The target was a bacterial ferritin-like domain-containing protein.

Target sequence: MTLDHPQLVKSLRLAYSAEKAAAFAYIGHAGSVKSQEEKAAIKQIEDDEWGHRETVLTILEQYDIPISRYYEVKYHVIGKIISISCYVIGWFMPYYFAGRLESGNVCEYFVMMHYFNDLGITEHDAALYEMGMKEKEHEIYFQKSLETNRLLPLFEKIFGWGKESSYNDIDLENRYSLEASKAYCRKEKR

Starting nanobody (VHH), numbered sequentially along the chain: QVQLVESGGGLVQTGGSLRLSCAASGRLDDNYIMGWFRQAPGKEREFVSSILLSSGVTFYANSVKGRFTISRDNAKNTVYLQMNSLKAEDTAVYYCAAMPISSASTYTPSAYKYWGQGTQVTVSS

Folding the sequences together gives this model.
Amino acid sequence: MTLDHPQLVKSLRLAYSAEKAAAFAYIGHAGSVKSQEEKAAIKQIEDDEWGHRETVLTILEQYDIPISRYYEVKYHVIGKIISISCYVIGWFMPYYFAGRLESGNVCEYFVMMHYFNDLGITEHDAALYEMGMKEKEHEIYFQKSLETNRLLPLFEKIFGWGKESSYNDIDLENRYSLEASKAYCRKEKR
Amino acid sequence: QVQLVESGGGLVQTGGSLRLSCAASGRLDDNYIMGWFRQAPGKEREFVSSILLSSGVTFYANSVKGRFTISRDNAKNTVYLQMNSLKAEDTAVYYCAAMPISSASTYTPSAYKYWGQGTQVTVSS
Repeated sequence: MTLDHPQLVKSLRLAYSAEKAAAFAYIGHAGSVKSQEEKAAIKQIEDDEWGHRETVLTILEQYDIPISRYYEVKYHVIGKIISISCYVIGWFMPYYFAGRLESGNVCEYFVMMHYFNDLGITEHDAALYEMGMKEKEHEIYFQKSLETNRLLPLFEKIFGWGKESSYNDIDLENRYSLEASKAYCRKEKR
Repeated sequence: QVQLVESGGGLVQTGGSLRLSCAASGRLDDNYIMGWFRQAPGKEREFVSSILLSSGVTFYANSVKGRFTISRDNAKNTVYLQMNSLKAEDTAVYYCAAMPISSASTYTPSAYKYWGQGTQVTVSS
């Protein structure tokens, strides 16, 4: 069965490779922190990303969509670079940018759900919603870890990620609405 | 091992209501979805409704949306299917089932790892 939706196909292929980059980044992040409690939390987040990659692969295989070798190489390199950088850039920056990354990933999965729904396909709604919600849980973990840090206001001003995101921003009654999903995902920087 | 046990099936008149229960007798972690399928005589099993154990968010087949409500208790080991405005076409054996979220498809019976034995629902005019 093929998908007649080029944006959805691209998003799925991109997500498969981006989940690998995220997992590699969290390997470095967990290795660079001192606290065993932090290592365990970040290791769980890494494991969740590998699980998301497996789920996306299952969807790709169902529709006979080949993985992108270009994305696989690109995100493999990006993930390894980020992984190594965690040992050099201090404690704050890996926490901040991980949270910012997770905020964007929520939107990715909800938009995919709406693309499938535009095709009349609803069987993946639960898996896609769960992946988006799990990414939201990761974001909240990082937000809570940073909420009293003095660098947070400065980085928020420069890069535009903050602790004001919540599950309640997602409009479940309008989950098929692409505009509602965009509104949840925070608008482009101001 | 997880065992799923349905209850609450029976005979009801058109327009009536019925509530099905499914108790899980083992541990399902938050990475599972619980749901309901039904199979009318001579037909394939079809998806009815599901609920995420992690968040409690619910999903419905179009044929039952607005009439059926899936829910769970606070302990997460029991799910319910409240069936209102029942029609003759709702007559079927109803199965409780659970699948890992990584299987990605809630409509495919082979994705479901655990199944109940089924409970008969009969809607008469």

All structures and outcomes described here were computed, and none was measured.

## Mutant 1: I33L, S103K, S105N

The predicted change in binding for I33L in CDR1, with S103K and S105N in CDR3, was a large increase. Like the residues they replaced, the binder's Leu33 only grazed target Ala126, Lys103 only grazed target Thr58, and Asn105 packed and hydrogen-bonded against target Glu123. Binder Ala104 stopped packing against target Thr58. These contacts did not explain the gain, and no single mutation could be credited. All three were carried forward as the working design.

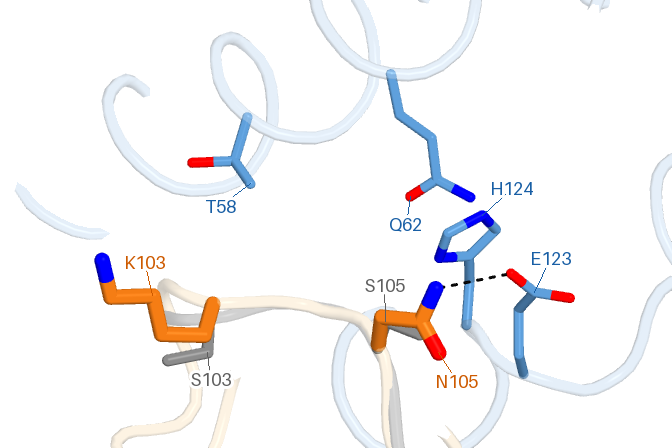
S105N and S103K near target Thr58, Gln62, Glu123 and His124, with old side chains in gray, new ones in orange and target residues in blue. Here and below, any dashes link polar atoms that lie close in one sampled model; the discussion ignores those that don't recur across predictions.

## Mutant 2: K103E

On this prediction, K103E in CDR3 would make binding much weaker. Lys103 had made only marginal contact with target Thr58, yet the glutamate mutant could not be placed reliably on the target. The charge reversal may have introduced repulsion from acidic target residues such as nearby Glu54. Lys103 was retained.

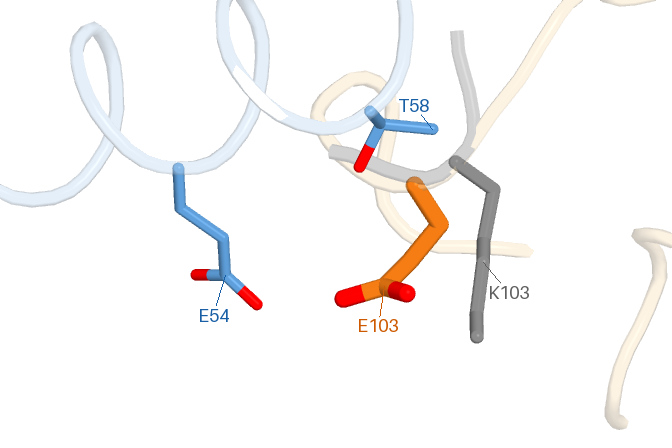
K103E, overlaid on the working design's pose, with target Glu54 and Thr58.

## Mutant 3: S54R, I101Y, A104N

Together, S54R in CDR2 and I101Y and A104N in CDR3 pushed predicted binding far downward. Binder Ser54 had hydrogen-bonded to target Glu130, and Ile101 had packed against target Ala127 and Glu130. Ala104 had rested on target Ile59, with a backbone hydrogen bond to His124. No dependable complex emerged for the mutant, which was dropped. All three side chains grew, so crowding was a plausible cause.

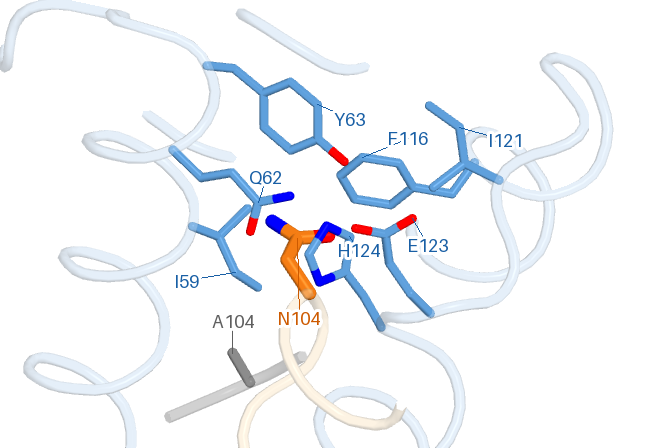
A104N, overlaid on the working design's pose, with target residues including Ile59, Phe116 and His124.

## Mutant 4: K103R

The predicted change in binding for K103R was negligible. Arginine brushed target Thr58 just as lysine had. Taken with K103E, this suggested that charge mattered more than side-chain shape at this CDR3 position. The working design kept Lys103.

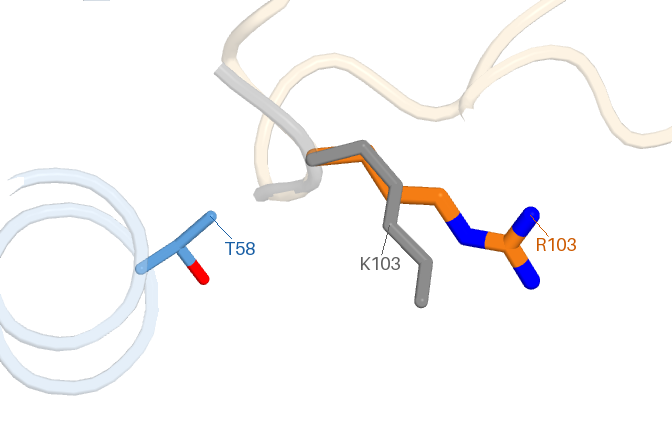
K103R beside target Thr58.

## Mutant 5: L52Y, F59Y, Y107E

On this prediction, L52Y and F59Y in CDR2, with Y107E in CDR3, would weaken binding greatly. Binder Leu52 had packed against target Ala126 and Tyr129, and Phe59 against target Asp125, Ala126 and Leu178. Tyr107 had lain against target Thr122 and Glu123, hydrogen-bonding to the threonine. The mutant's placement was uncertain, and it was discarded. Hydroxyl groups at nonpolar contacts, or a new negative charge beside Glu123, could have been responsible.

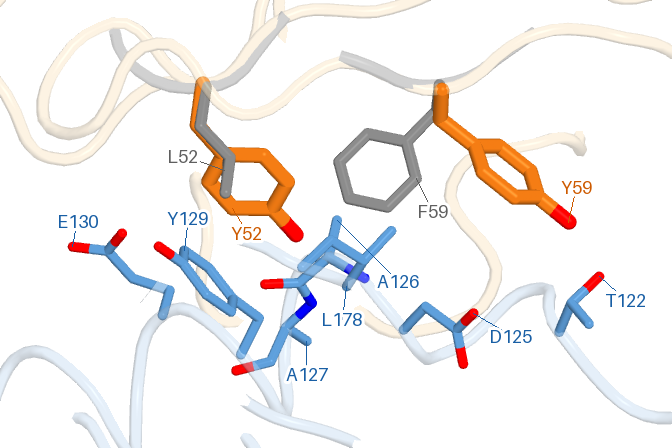
L52Y and F59Y, overlaid on the working design's pose, with target Asp125, Ala126, Tyr129 and Glu130.

## Mutant 6: L33P, S55T, S102N

The combination of L33P in CDR1, S55T in CDR2 and S102N in CDR3 drove predicted binding sharply down. Binder Leu33 and Ser55 had scarcely reached target Ala126 and Tyr129, respectively. Ser102 had packed against target Glu54 and made a backbone hydrogen bond to Thr58. No convincing arrangement was found for the mutant, and it was set aside. Proline restricts the backbone and may have distorted CDR1, although its effect was not isolated.

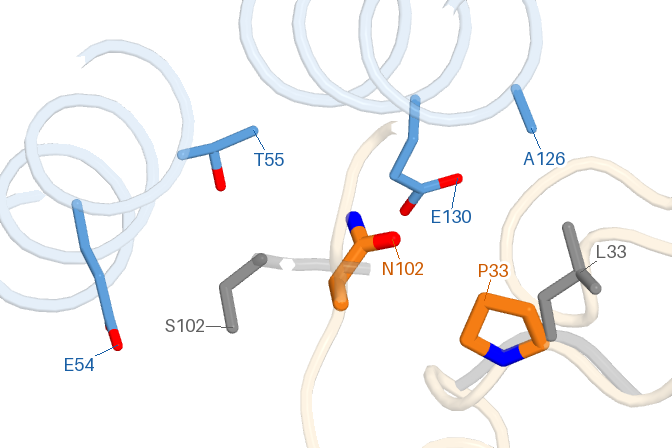
S102N and L33P, overlaid on the working design's pose, with target Glu54, Thr55, Ala126 and Glu130.

## Mutant 7: L52F, S55L, I101K

The computed change in binding for L52F and S55L in CDR2, with I101K in CDR3, was a large decrease. Binder Leu52 and Ile101 had covered target Ala126, Ala127, Tyr129 and Glu130 between them, while Ser55 was peripheral. The mutant had no reliable docked position and was not kept. A rigid ring and a charged lysine may have fitted this helical surface less well than the two aliphatic side chains.

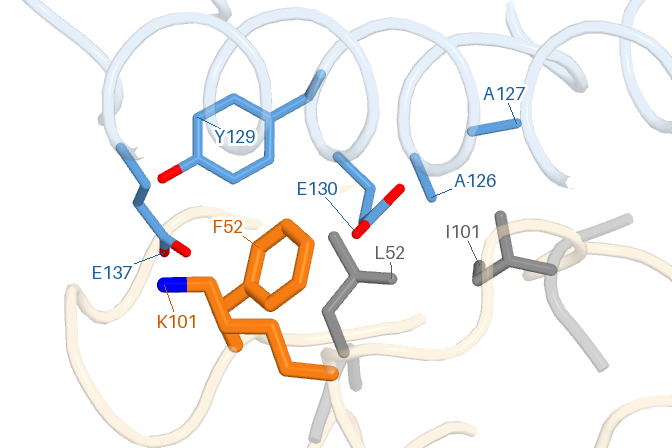
L52F and I101K with target Ala126, Ala127, Tyr129 and Glu130.

## Mutant 8: V57K

On this prediction, V57K in CDR2 would make binding stronger. Valine had packed against target Tyr129 and Leu178. Lysine gave up the Leu178 contact, kept Tyr129 and added a hydrogen bond to the backbone of target Tyr176. Its long hydrocarbon stem probably preserved the packing while delivering an amino group to the target loop. In CDR3, Ala104 regained contact with target Thr58, and Asn105 gained packing against target His124. This mutant became the working design.

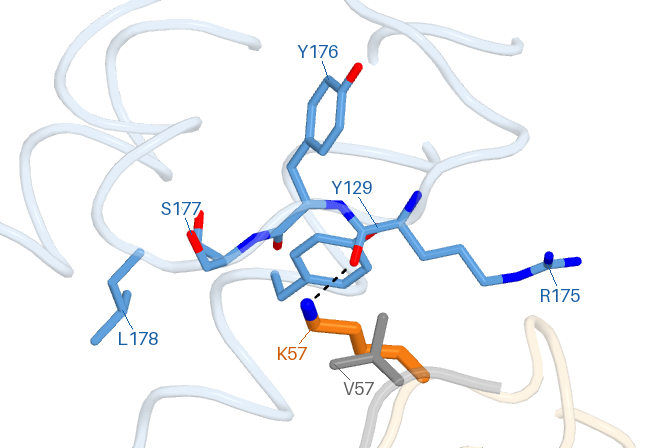
V57K with target Tyr129 and the Arg175 to Leu178 segment.

## Mutant 9: L52Y

By itself, L52Y pushed predicted binding far downward. In the working design, this CDR2 leucine packed against target Tyr129 and Glu130, whereas the tyrosine mutant yielded no trustworthy complex. The ring presumably fitted the site poorly. This mutation could have sufficed for the loss in mutant 5, leaving the effects of F59Y and Y107E unresolved. Leu52 stayed.

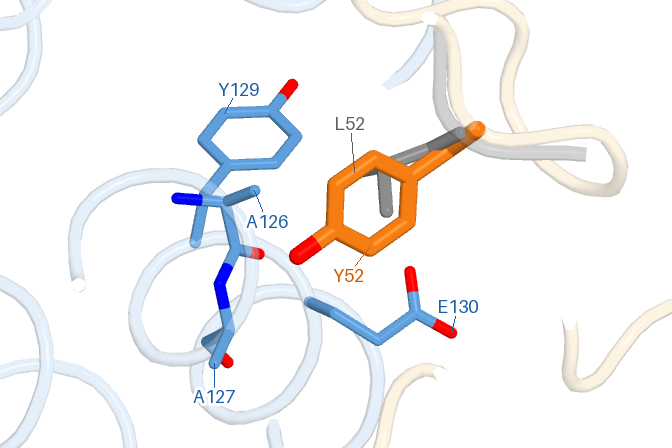
L52Y, overlaid on the working design's pose, with target Ala126, Ala127, Tyr129 and Glu130.

## Mutant 10: P100N, S102Y, T106S

The expected change in binding for P100N, S102Y and T106S, all in CDR3, was close to none. Binder position 100 made no consistent target contact as either residue. Tyr102 kept the packing against target Glu54 and added Gly51, but lost the backbone hydrogen bond to Thr58. Ser106 preserved the backbone-to-backbone hydrogen bond with target Glu123, though not threonine's additional bond to that backbone. The gains and losses may have been minor or may have offset each other. The working design was unchanged.

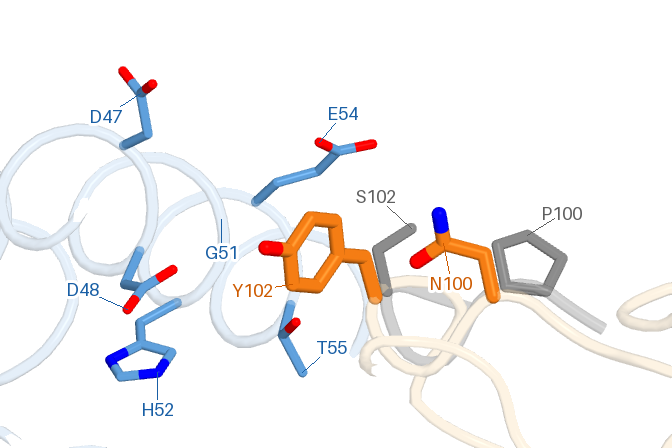
S102Y and P100N with target residues including Gly51, Glu54 and Thr55.

## Mutant 11: S54N, N105Y, T106V

On this prediction, S54N in CDR2, with N105Y and T106V in CDR3, would make binding far weaker. All three original side chains had formed hydrogen bonds with the target: Ser54 to Glu130, Asn105 to Gln62, and Thr106 to the Glu123 backbone. Asn105 had also packed against target Glu123 and His124. The mutant could not be docked with confidence and was rejected. Disturbing several polar contacts at once was a likely cause, since valine lacks threonine's hydroxyl and the other replacements differ in reach.

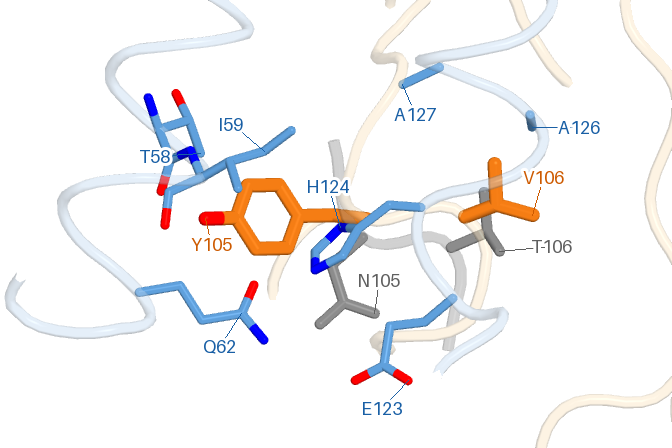
N105Y and T106V, overlaid on the working design's pose, with target Gln62, Glu123 and His124.

## Mutant 12: S102Y

Tested alone, S102Y moved predicted binding essentially nowhere. Tyrosine reproduced serine's packing against target Glu54 and its backbone hydrogen bond to Thr58. This CDR3 position apparently had room for a ring but gained nothing from it, and Ser102 was retained.

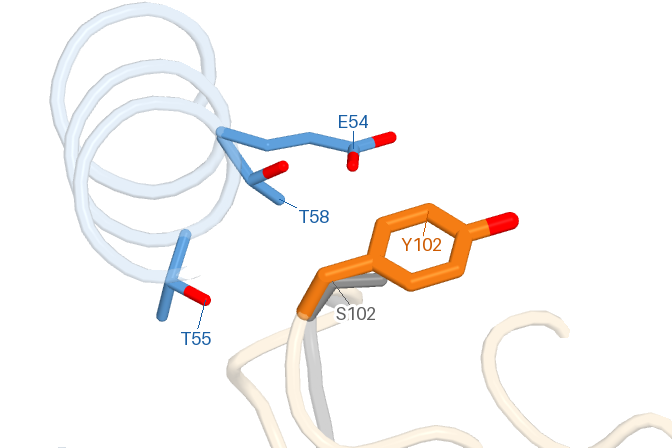
S102Y with target Glu54, Thr55 and Thr58.

## Mutant 13: S102R, A104P, Y107W

The predicted change in binding for S102R, A104P and Y107W, all in CDR3, was a large decrease. Binder Arg102 lost the packing against target Glu54, and its backbone hydrogen bond shifted from Thr58 to Thr55. Pro104 kept alanine's contacts and added target Thr55. Trp107 still packed against target Thr122 and Glu123 but lost the hydrogen bond to Thr122.

Elsewhere, binder Leu33 and Thr106 gained packing against target Ala126, while Asn105 lost contact with His124. The pattern suggested a shifted CDR3 whose new packing did not repay the lost interactions, though no single mutation could be blamed. None was carried forward.

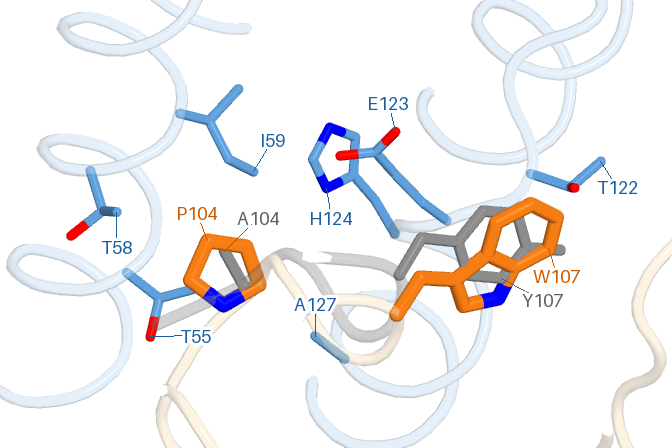
A104P and Y107W with target Thr55, Thr58, Ile59, Thr122, Glu123 and His124.

## Mutant 14: L33P, S55R, Y107D

On this prediction, L33P in CDR1, S55R in CDR2 and Y107D in CDR3 would greatly reduce binding. Binder Leu33 had lightly touched target Ala126, Ser55 had packed against target Arg175, and Tyr107 had engaged target Thr122 and Glu123. The modelled complex was unreliable, and the mutant was dropped. Arg55 beside Arg175 and Asp107 beside Glu123 would each pair like charges, and proline may also have strained CDR1.

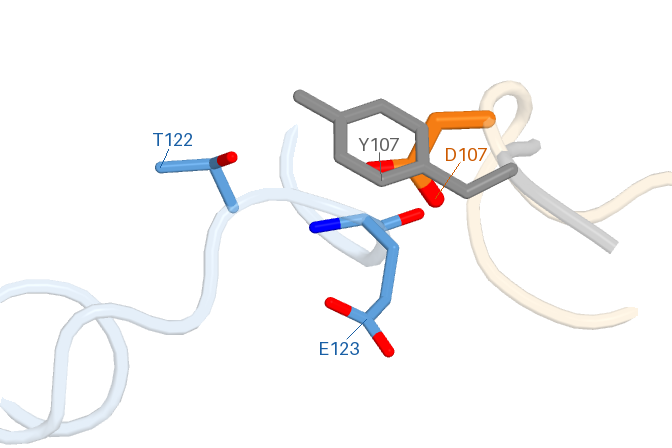
Y107D, overlaid on the working design's pose, with target Thr122 and Glu123.

## Mutant 15: L52W

L52W in CDR2 pushed predicted binding downward. Tryptophan kept leucine's packing against target Tyr129 and Glu130, and added both packing against Ala126 and a hydrogen bond to its backbone. Binder Leu33 and Thr106 also gained packing against Ala126. However, hydrogen bonds were lost from binder Ser54 to target Glu130, Ser102 to Thr58, and Asn105 to Gln62.

The ring appeared to gain local contacts at the expense of the wider fit, so Leu52 was kept. Size alone did not explain this position, because the smaller tyrosine had fared worse.

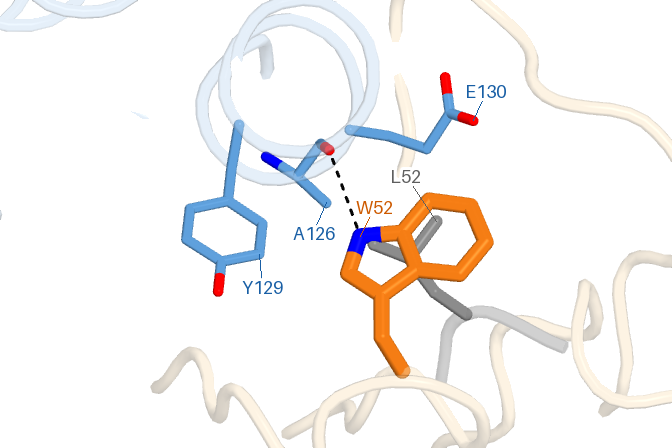
L52W with target Ala126, Tyr129 and Glu130.

## Final design and target preferences

The best design overall was mutant 8, carrying I33L, V57K, S103K and S105N. Its interface was modelled with confidence, and its predicted binding was far stronger than that of the starting nanobody.

Final sequence: QVQLVESGGGLVQTGGSLRLSCAASGRLDDNYLMGWFRQAPGKEREFVSSILLSSGKTFYANSVKGRFTISRDNAKNTVYLQMNSLKAEDTAVYYCAAMPISKANTYTPSAYKYWGQGTQVTVSS

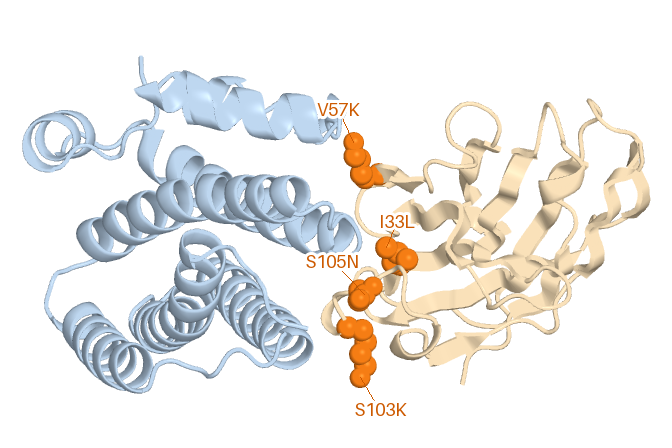
The whole final complex, with the target in pale blue, the binder in pale orange and side chains that differ from the start as orange spheres.

The predictions favored a binder whose CDR2 and CDR3 together covered target Thr122 to Glu130. Nonpolar Leu52, Phe59 and Ile101 packed against the helical part of this stretch, with Ser54 hydrogen-bonding to Glu130. Single mutations supported leucine over tyrosine or tryptophan at binder position 52. At position 57 they supported lysine over valine, with the longer side chain spanning target Tyr129 and the Tyr176 backbone.

In CDR3, the predictions favored lysine or arginine at position 103 and accepted serine or tyrosine at 102. The best design placed a small Ala104 against target Thr58 and Ile59, and used Asn105, Thr106 and Tyr107 to hydrogen-bond to target Gln62, Glu123 and Thr122, respectively. The needs of these four positions were less certain, since they were changed only in combinations.

The clearest choices to avoid, on these predictions, were glutamate at binder position 103 and tyrosine or tryptophan at 52. Proline at 33 or 104, acidic residues at 107 and replacements of Ser54 or Ile101 were also suspect, but appeared only alongside other mutations.